Nanobody replacements against a head-tail adaptor protein

Target, the head-tail adaptor protein of Salinibacter ruber: MRLDERVTKLEKSVQTNQYGEKQVTYSESETVFAQVTRGTPSESRTAGREEETTSLTVVMRTSAAEGVTREDRLRWQGDDLEVQGRISNPDRSGFVTLETTRVR

Starting nanobody, numbered sequentially along the chain: QVQLQESGGGLVQAGGSLRLSCAASGSTFNIVDYGWYRQAPGKQRELVAHSLIGRSPKYADSVKGRFTISRDNAKNTVYLQMNSLKPEDTAVYYCNALKERTSDPYYSYWGQGTQVTVSS

This is the structural model for those sequences.
Amino acid sequence: MRLDERVTKLEKSVQTNQYGEKQVTYSESETVFAQVTRGTPSESRTAGREEETTSLTVVMRTSAAEGVTREDRLRWQGDDLEVQGRISNPDRSGFVTLETTRVR
Amino acid sequence: QVQLQESGGGLVQAGGSLRLSCAASGSTFNIVDYGWYRQAPGKQRELVAHSLIGRSPKYADSVKGRFTISRDNAKNTVYLQMNSLKPEDTAVYYCNALKERTSDPYYSYWGQGTQVTVSS
Repeated sequence: MRLDERVTKLEKSVQTNQYGEKQVTYSESETVFAQVTRGTPSESRTAGREEETTSLTVVMRTSAAEGVTREDRLRWQGDDLEVQGRISNPDRSGFVTLETTRVR
Repeated sequence: QVQLQESGGGLVQAGGSLRLSCAASGSTFNIVDYGWYRQAPGKQRELVAHSLIGRSPKYADSVKGRFTISRDNAKNTVYLQMNSLKPEDTAVYYCNALKERTSDPYYSYWGQGTQVTVSS
């Protein structure tokens, strides 16, 4: 396992504009090193094929994953990834596995 | 405490080549990774290549086989050789350096960018 991909955590900012509307922006925060691999395409078992949703598995050190929870976003190579789940495997001490899906 | 200065951008026809340079100065002794990013107008900034010390370079899929990152440690300079350029490579290119910390996330330093324009 090699943690050699740059992954940047995004910070969510919510502002209310002059019309009372919520505006959500994401800005880059910390860059950490991770392993990024394609997961099984989520699927396509429904009637009528749609564009496949690509799942990405992101593995990083526990310290790098501090504060990362479901619905947080990461940026990898210019793609935004939304965290769908966090897996703590007892057999992989010191690493956290994040299940993500590509946004947009 | 790191300053990065990009150079080598310009206008080039599709199919052409450019070589970008990024000169690092200041406290460079514990930089562990240099990266090249690009940002086209109205788009998110994206990583195109990076050179982690002790590892083979990594490339985004969109530039793999066309771009080559390299380092000249004696000059504290990192390069991006861009071949077979396409109009979609048009962007401002930024150099980034990650500097090691004792126990926390890396310090990140950015250059001011250099424009690359690829005409068809």

Every structure and binding outcome here is a prediction from a modeled interface, not a measurement.

1. Q: What does S103E do in the binder's CDR3? A: It is expected to hurt. S103 has no lasting contact with the target, and the glutamate mutant cannot be placed reliably, so the contacts leave the loss unexplained. The starting design remains the baseline.

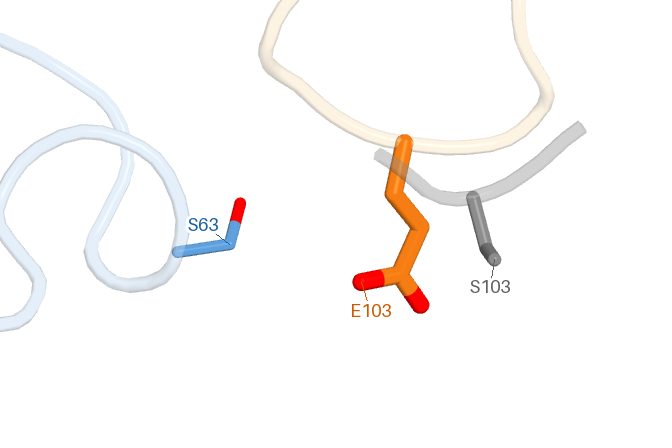
S103E near target S63, with the old side chain gray, the new one orange and target residues blue. Each close-up shows one of several predicted models, with close polar atoms joined by dashes; a bond that most other predictions lack is treated as absent in the text.

2. Q: How does D33E+Y34F fare in CDR1? A: It is predicted to impair binding greatly. Binder D33 forms a salt bridge with target R6 and lies against target F33, while binder Y34 only grazes R6. The mutant's pose is uncertain. Glutamate keeps the charge but may be too long, though neither replacement is tested alone.

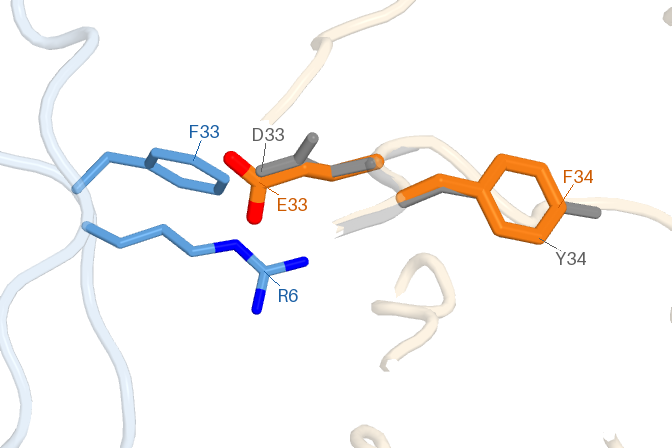
D33E+Y34F laid onto the baseline pose, with target R6 and F33.

3. Q: What about L98T+Y106T, both in CDR3? A: The pair is expected to hurt badly. Binder L98 rests against target R6, T31 and F33, and binder Y106 also meets F33. No dependable pose emerges with the threonines, which are probably too small and polar to cover that aromatic ring.

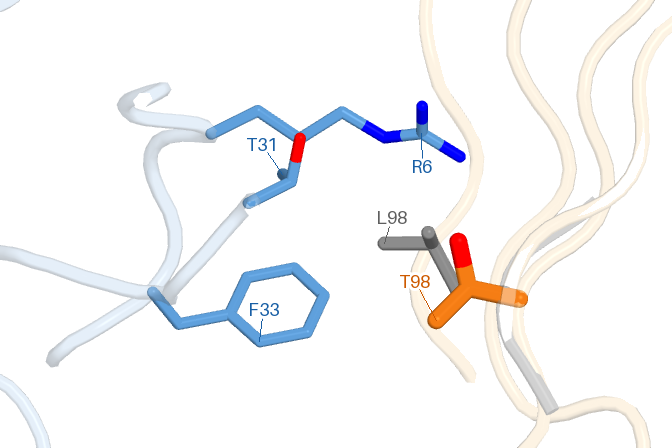
L98T laid onto the baseline pose, with target R6, T31 and F33.

4. Q: What follows from Y107R in CDR3? A: Binding is predicted to be impaired. The tyrosine makes no consistent target contact and the arginine mutant has no reliable pose, so the cause is unclear.

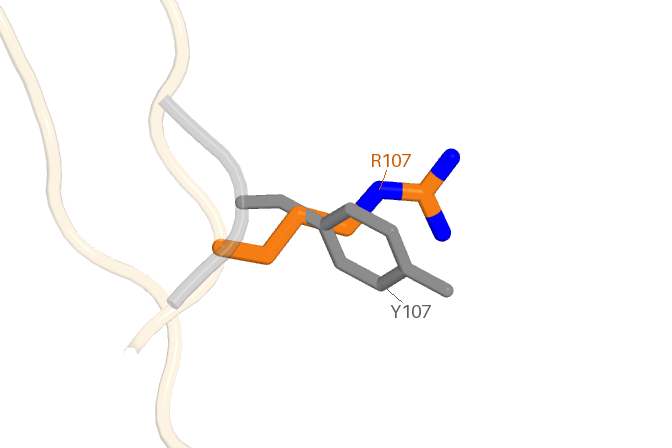
Y107R, with no target residue close enough to draw.

5. Q: What is the effect of K58H in CDR2? A: It is expected to hurt. Binder K58 forms salt bridges with target D4 and E5. The mutant's placement is uncertain, but a shorter, mostly neutral histidine is likely a poorer partner for these acids.

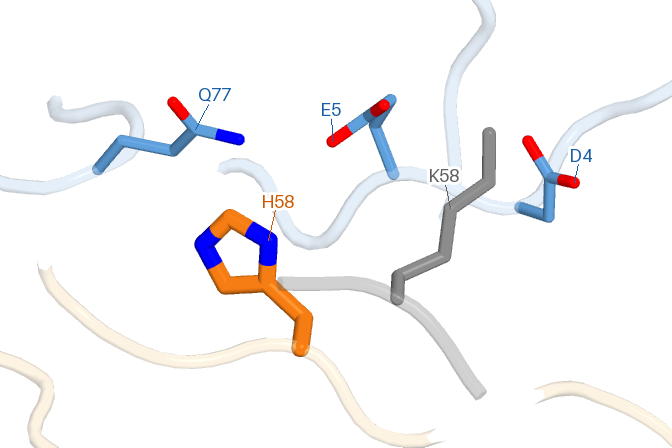
K58H with target D4, E5 and Q77.

6. Q: How does Y59H+Y106D, spanning CDR2 and CDR3, compare? A: It is predicted to impair binding severely, and the mutant finds no convincing pose. Binder Y59 only brushes target Q77, whereas Y106 sits against target F33. An acid seems ill suited to that hydrophobic ring, although the histidine may share the blame.

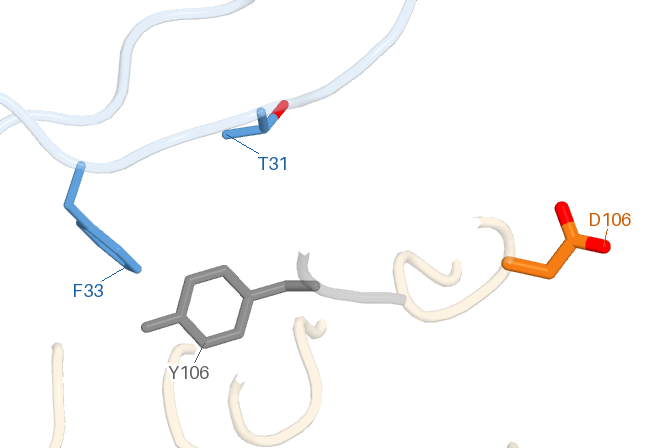
Y106D laid onto the baseline pose, with target T31 and F33.

7. Q: What happens with Y59N+P105G, in the same loops? A: It is expected to help greatly and becomes the baseline. Binder N59 brushes target Q77 as the tyrosine did, and G105 only skims target E30, where proline rested. The gains lie elsewhere: binder V32 meets target F33, while binder A60 and the backbone of binder D61 engage target Q77. The loops may settle differently, but neither replacement can be credited separately.

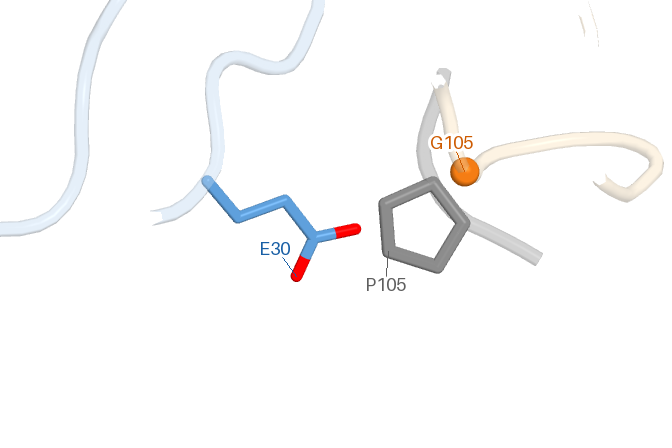
P105G beside target E30.

8. Q: What does R101K do in CDR3? A: It is predicted to impair binding. Binder R101 forms a salt bridge with target E30, while lysine holds no steady contact. Arginine's longer reach and broad charged tip seem to matter beyond the charge itself.

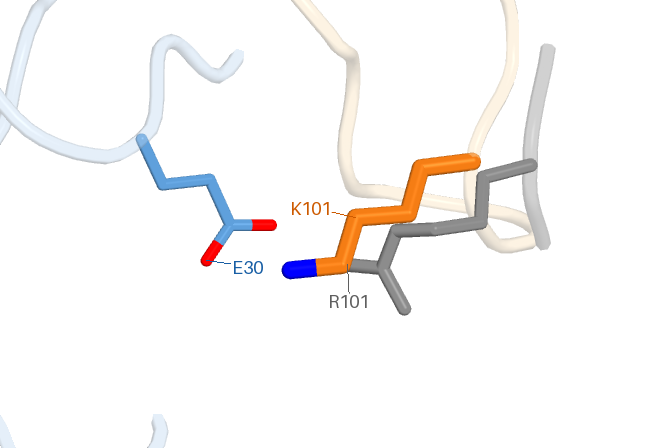
R101K beside target E30.

9. Q: How does G105V+Y107K fare in CDR3? A: It is predicted to improve binding and is carried forward. Binder V105 nestles against target E30, which glycine only skimmed. Binder R101 now also leans on E30, and Y106 gains side-chain contact and a backbone-to-backbone hydrogen bond with target T31, though binder Y37 loses its packing against target R6. Position 107 has no steady contact before or after, so valine is the likelier contributor, but the pair does not prove it.

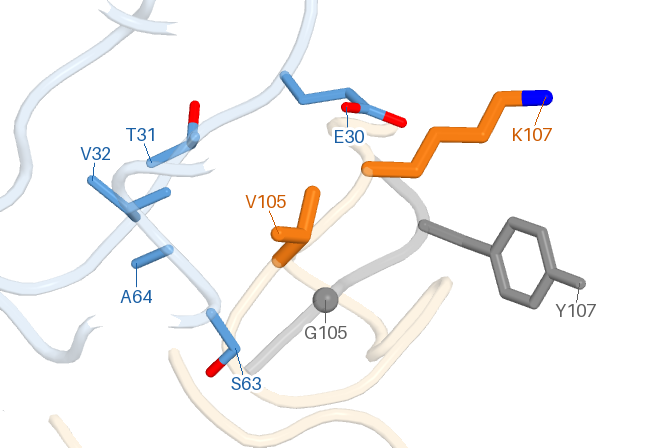
G105V+Y107K with target E30, T31, V32, S63 and A64.

10. Q: What about G35D+R55T, in CDR1 and CDR2? A: It is expected to hurt considerably. Binder D35 forms a salt bridge with target R6, which glycine hardly reached, and T55 removes a positive charge near target R2 while scarcely touching it. Yet binder V32 and D33 lose contact with target F33, and binder Y37 loses its hydrogen bond to R6. The aspartate may crowd an already well-served site.

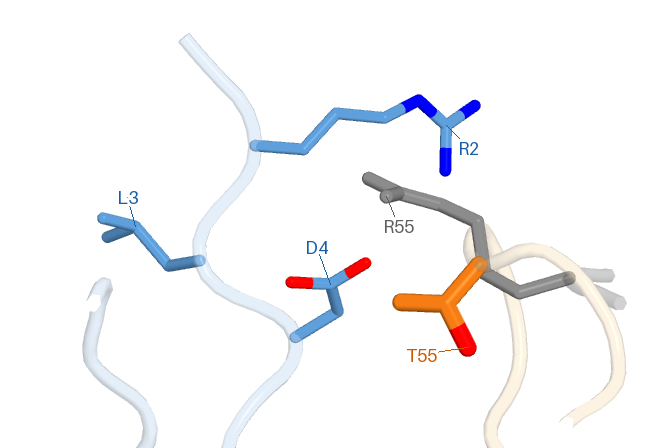
R55T with target R2, L3 and D4.

11. Q: What does R55Y do in CDR2? A: It is expected to help, making this mutant the baseline. Binder R55 holds a positive charge close to target R2, whereas tyrosine lies against both R2 and D4 of the target. The neutral ring probably relieves repulsion while adding contact surface.

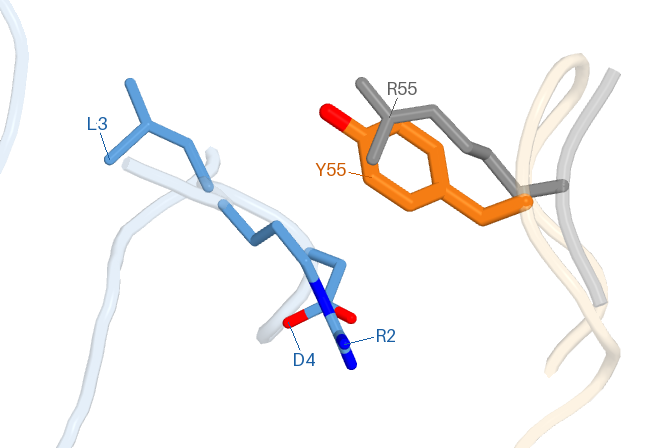
R55Y with target R2, L3 and D4.

12. Q: How does H50Q compare in CDR2? A: It is predicted to impair binding sharply. Glutamine keeps the hydrogen bond to the backbone of target D4 but loses histidine's packing against target R6. Binder Q44, in the framework, also loses its hydrogen bonds to target R75 and G78, suggesting that the ring helps position the whole nanobody.

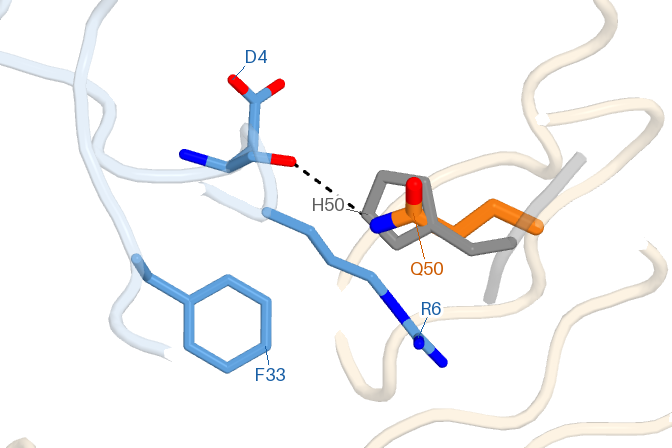
H50Q with target D4, R6 and F33.

13. Q: What follows from N96S+S108D in CDR3? A: The pair is expected to hurt. Serine preserves the hydrogen bond from binder position 96 to target R6. Binder D108 adds a salt bridge to R6 and a hydrogen bond to target T31, which S108 only grazed. Binder Y37 regains packing with R6, while R101 loses packing with target E30. These mostly favorable changes do not readily explain the decline.

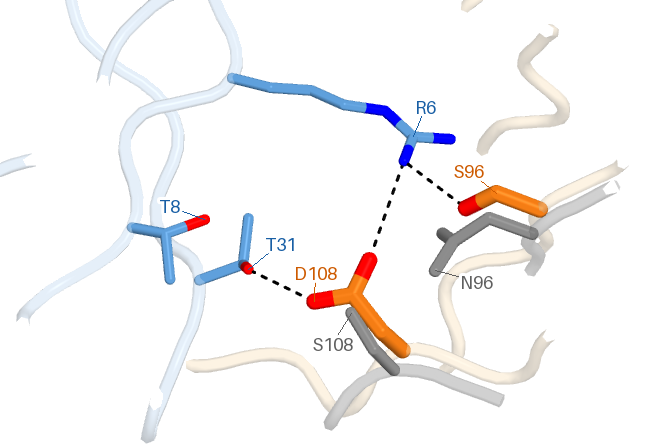
N96S+S108D with target R6, T8 and T31.

14. Q: What is the effect of G35Y+V105I, in CDR1 and CDR3? A: It is predicted to impair binding heavily, with no trustworthy pose. In the baseline, binder G35 lies just within reach of target R6, and V105 sits against target E30. A bulky tyrosine may not fit where glycine does, but isoleucine's part cannot be separated.

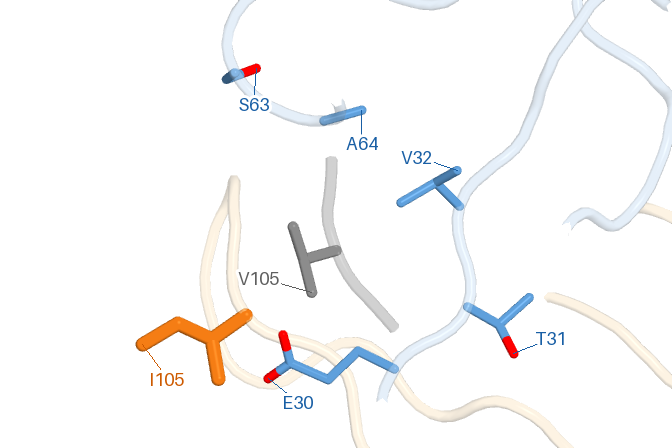
V105I laid onto the baseline pose, with target E30, T31, V32, S63 and A64.

15. Q: How does S103P fare in CDR3? A: It is expected to make little difference, and the baseline stays. Serine and proline both just brush target S63, so this peripheral position appears to tolerate proline's rigidity.

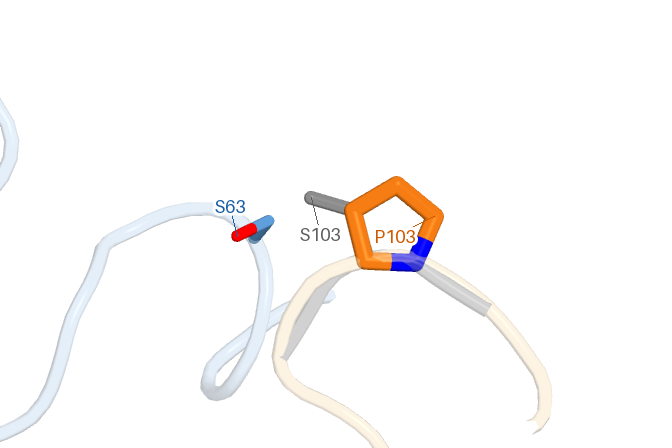
S103P beside target S63.

16. Q: What does Y55W do in CDR2? A: Predicted binding is essentially unchanged, and tyrosine is kept. Both rings lie against target R2 and D4, suggesting that a neutral aromatic face suffices and extra size adds little.

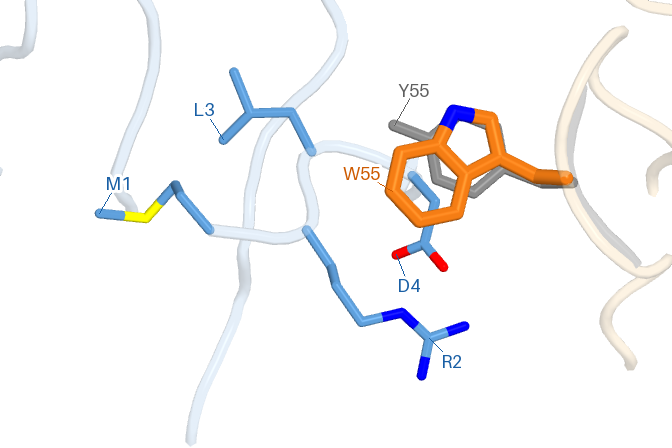
Y55W with target M1, R2, L3 and D4.

17. Q: What about V105P, the starting residue at this CDR3 position? A: It is expected to hurt greatly. Proline still meets target E30, but binder R101 loses its salt bridge and packing there, and binder D104 loses packing with target R61. A new contact between binder K58 and target E5 does not compensate. Proline's constrained backbone probably misaligns its neighbors.

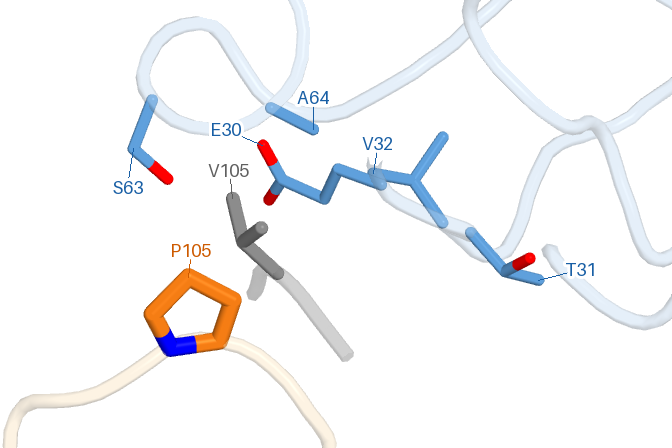
V105P with target E30, T31, V32, S63 and A64.

18. Q: How does L98V+D104E compare in CDR3? A: It is predicted to impair binding substantially. The shorter V98 keeps target F33 but no longer reaches target R6 or T31. Binder E104 retains aspartate's salt bridge to target R61, yet loses the hydrogen bond to target S63 and the contact with target A64. Binder R101 and V105 also lose their hold on target E30. Side-chain length seems important, though either replacement could dominate.

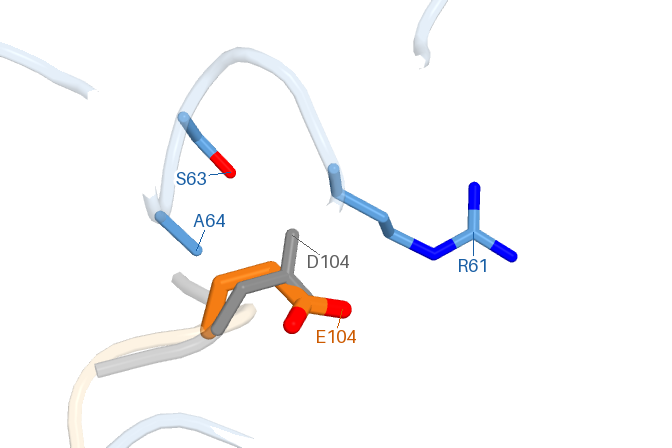
D104E with target R61, S63 and A64.

19. Q: What happens with Y55R+V105G, in CDR2 and CDR3? A: It is expected to hurt. Binder R55 trades the ring's contacts for a like charge near target R2, and G105 only skims target E30, T31 and V32. Binder R45 loses its salt bridge to target E28, and R101 its packing with E30. This agrees with the earlier gains, without isolating position 105.

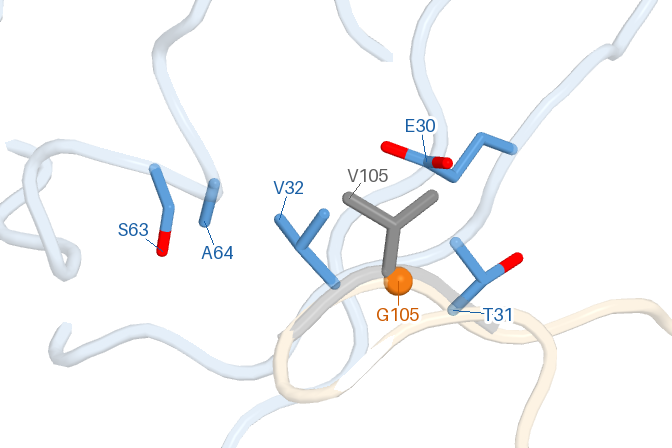
V105G with target E30, T31, V32, S63 and A64.

The best design overall is mutant 11, which carries R55Y+Y59N+P105V+Y107K relative to the start. It has a confidently modeled interface and is predicted to bind far better than the starting nanobody.

Its sequence is: QVQLQESGGGLVQAGGSLRLSCAASGSTFNIVDYGWYRQAPGKQRELVAHSLIGYSPKNADSVKGRFTISRDNAKNTVYLQMNSLKPEDTAVYYCNALKERTSDVYKSYWGQGTQVTVSS

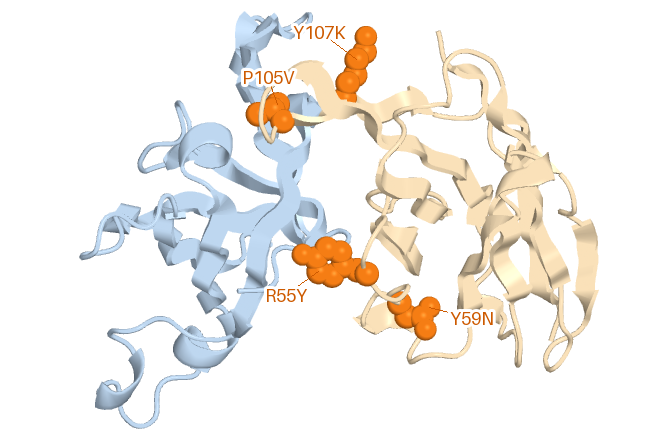
The final complex, with the target pale blue, the binder pale orange and side chains that differ from the start as orange spheres.

For this target, the predictions favor a close fit around its R6 and F33. The binder supplies a short acid at D33, hydrogen bonds from Y37 and N96, a ring at H50, and hydrophobic cover from V32, L52, L98 and Y106. Near target R2, D4 and E5, they favor a neutral aromatic at binder position 55 and lysine at 58.

In CDR3, the preferred arrangement sets binder R101 and V105 against target E30, and binder D104 against target R61 and S63. The framework contributes too, with binder Q44 at target R75, G78 and D80, binder R45 at target E28, and binder L47 and D61 at target Q77.

The predictions argue against arginine at binder position 55, proline at 105, and even the mild replacements H50Q and R101K. Less certainly, because these appear only in pairs, they disfavor enlarging binder G35, shrinking L98 or Y106, lengthening D33 or D104, and adding more acids around target R6.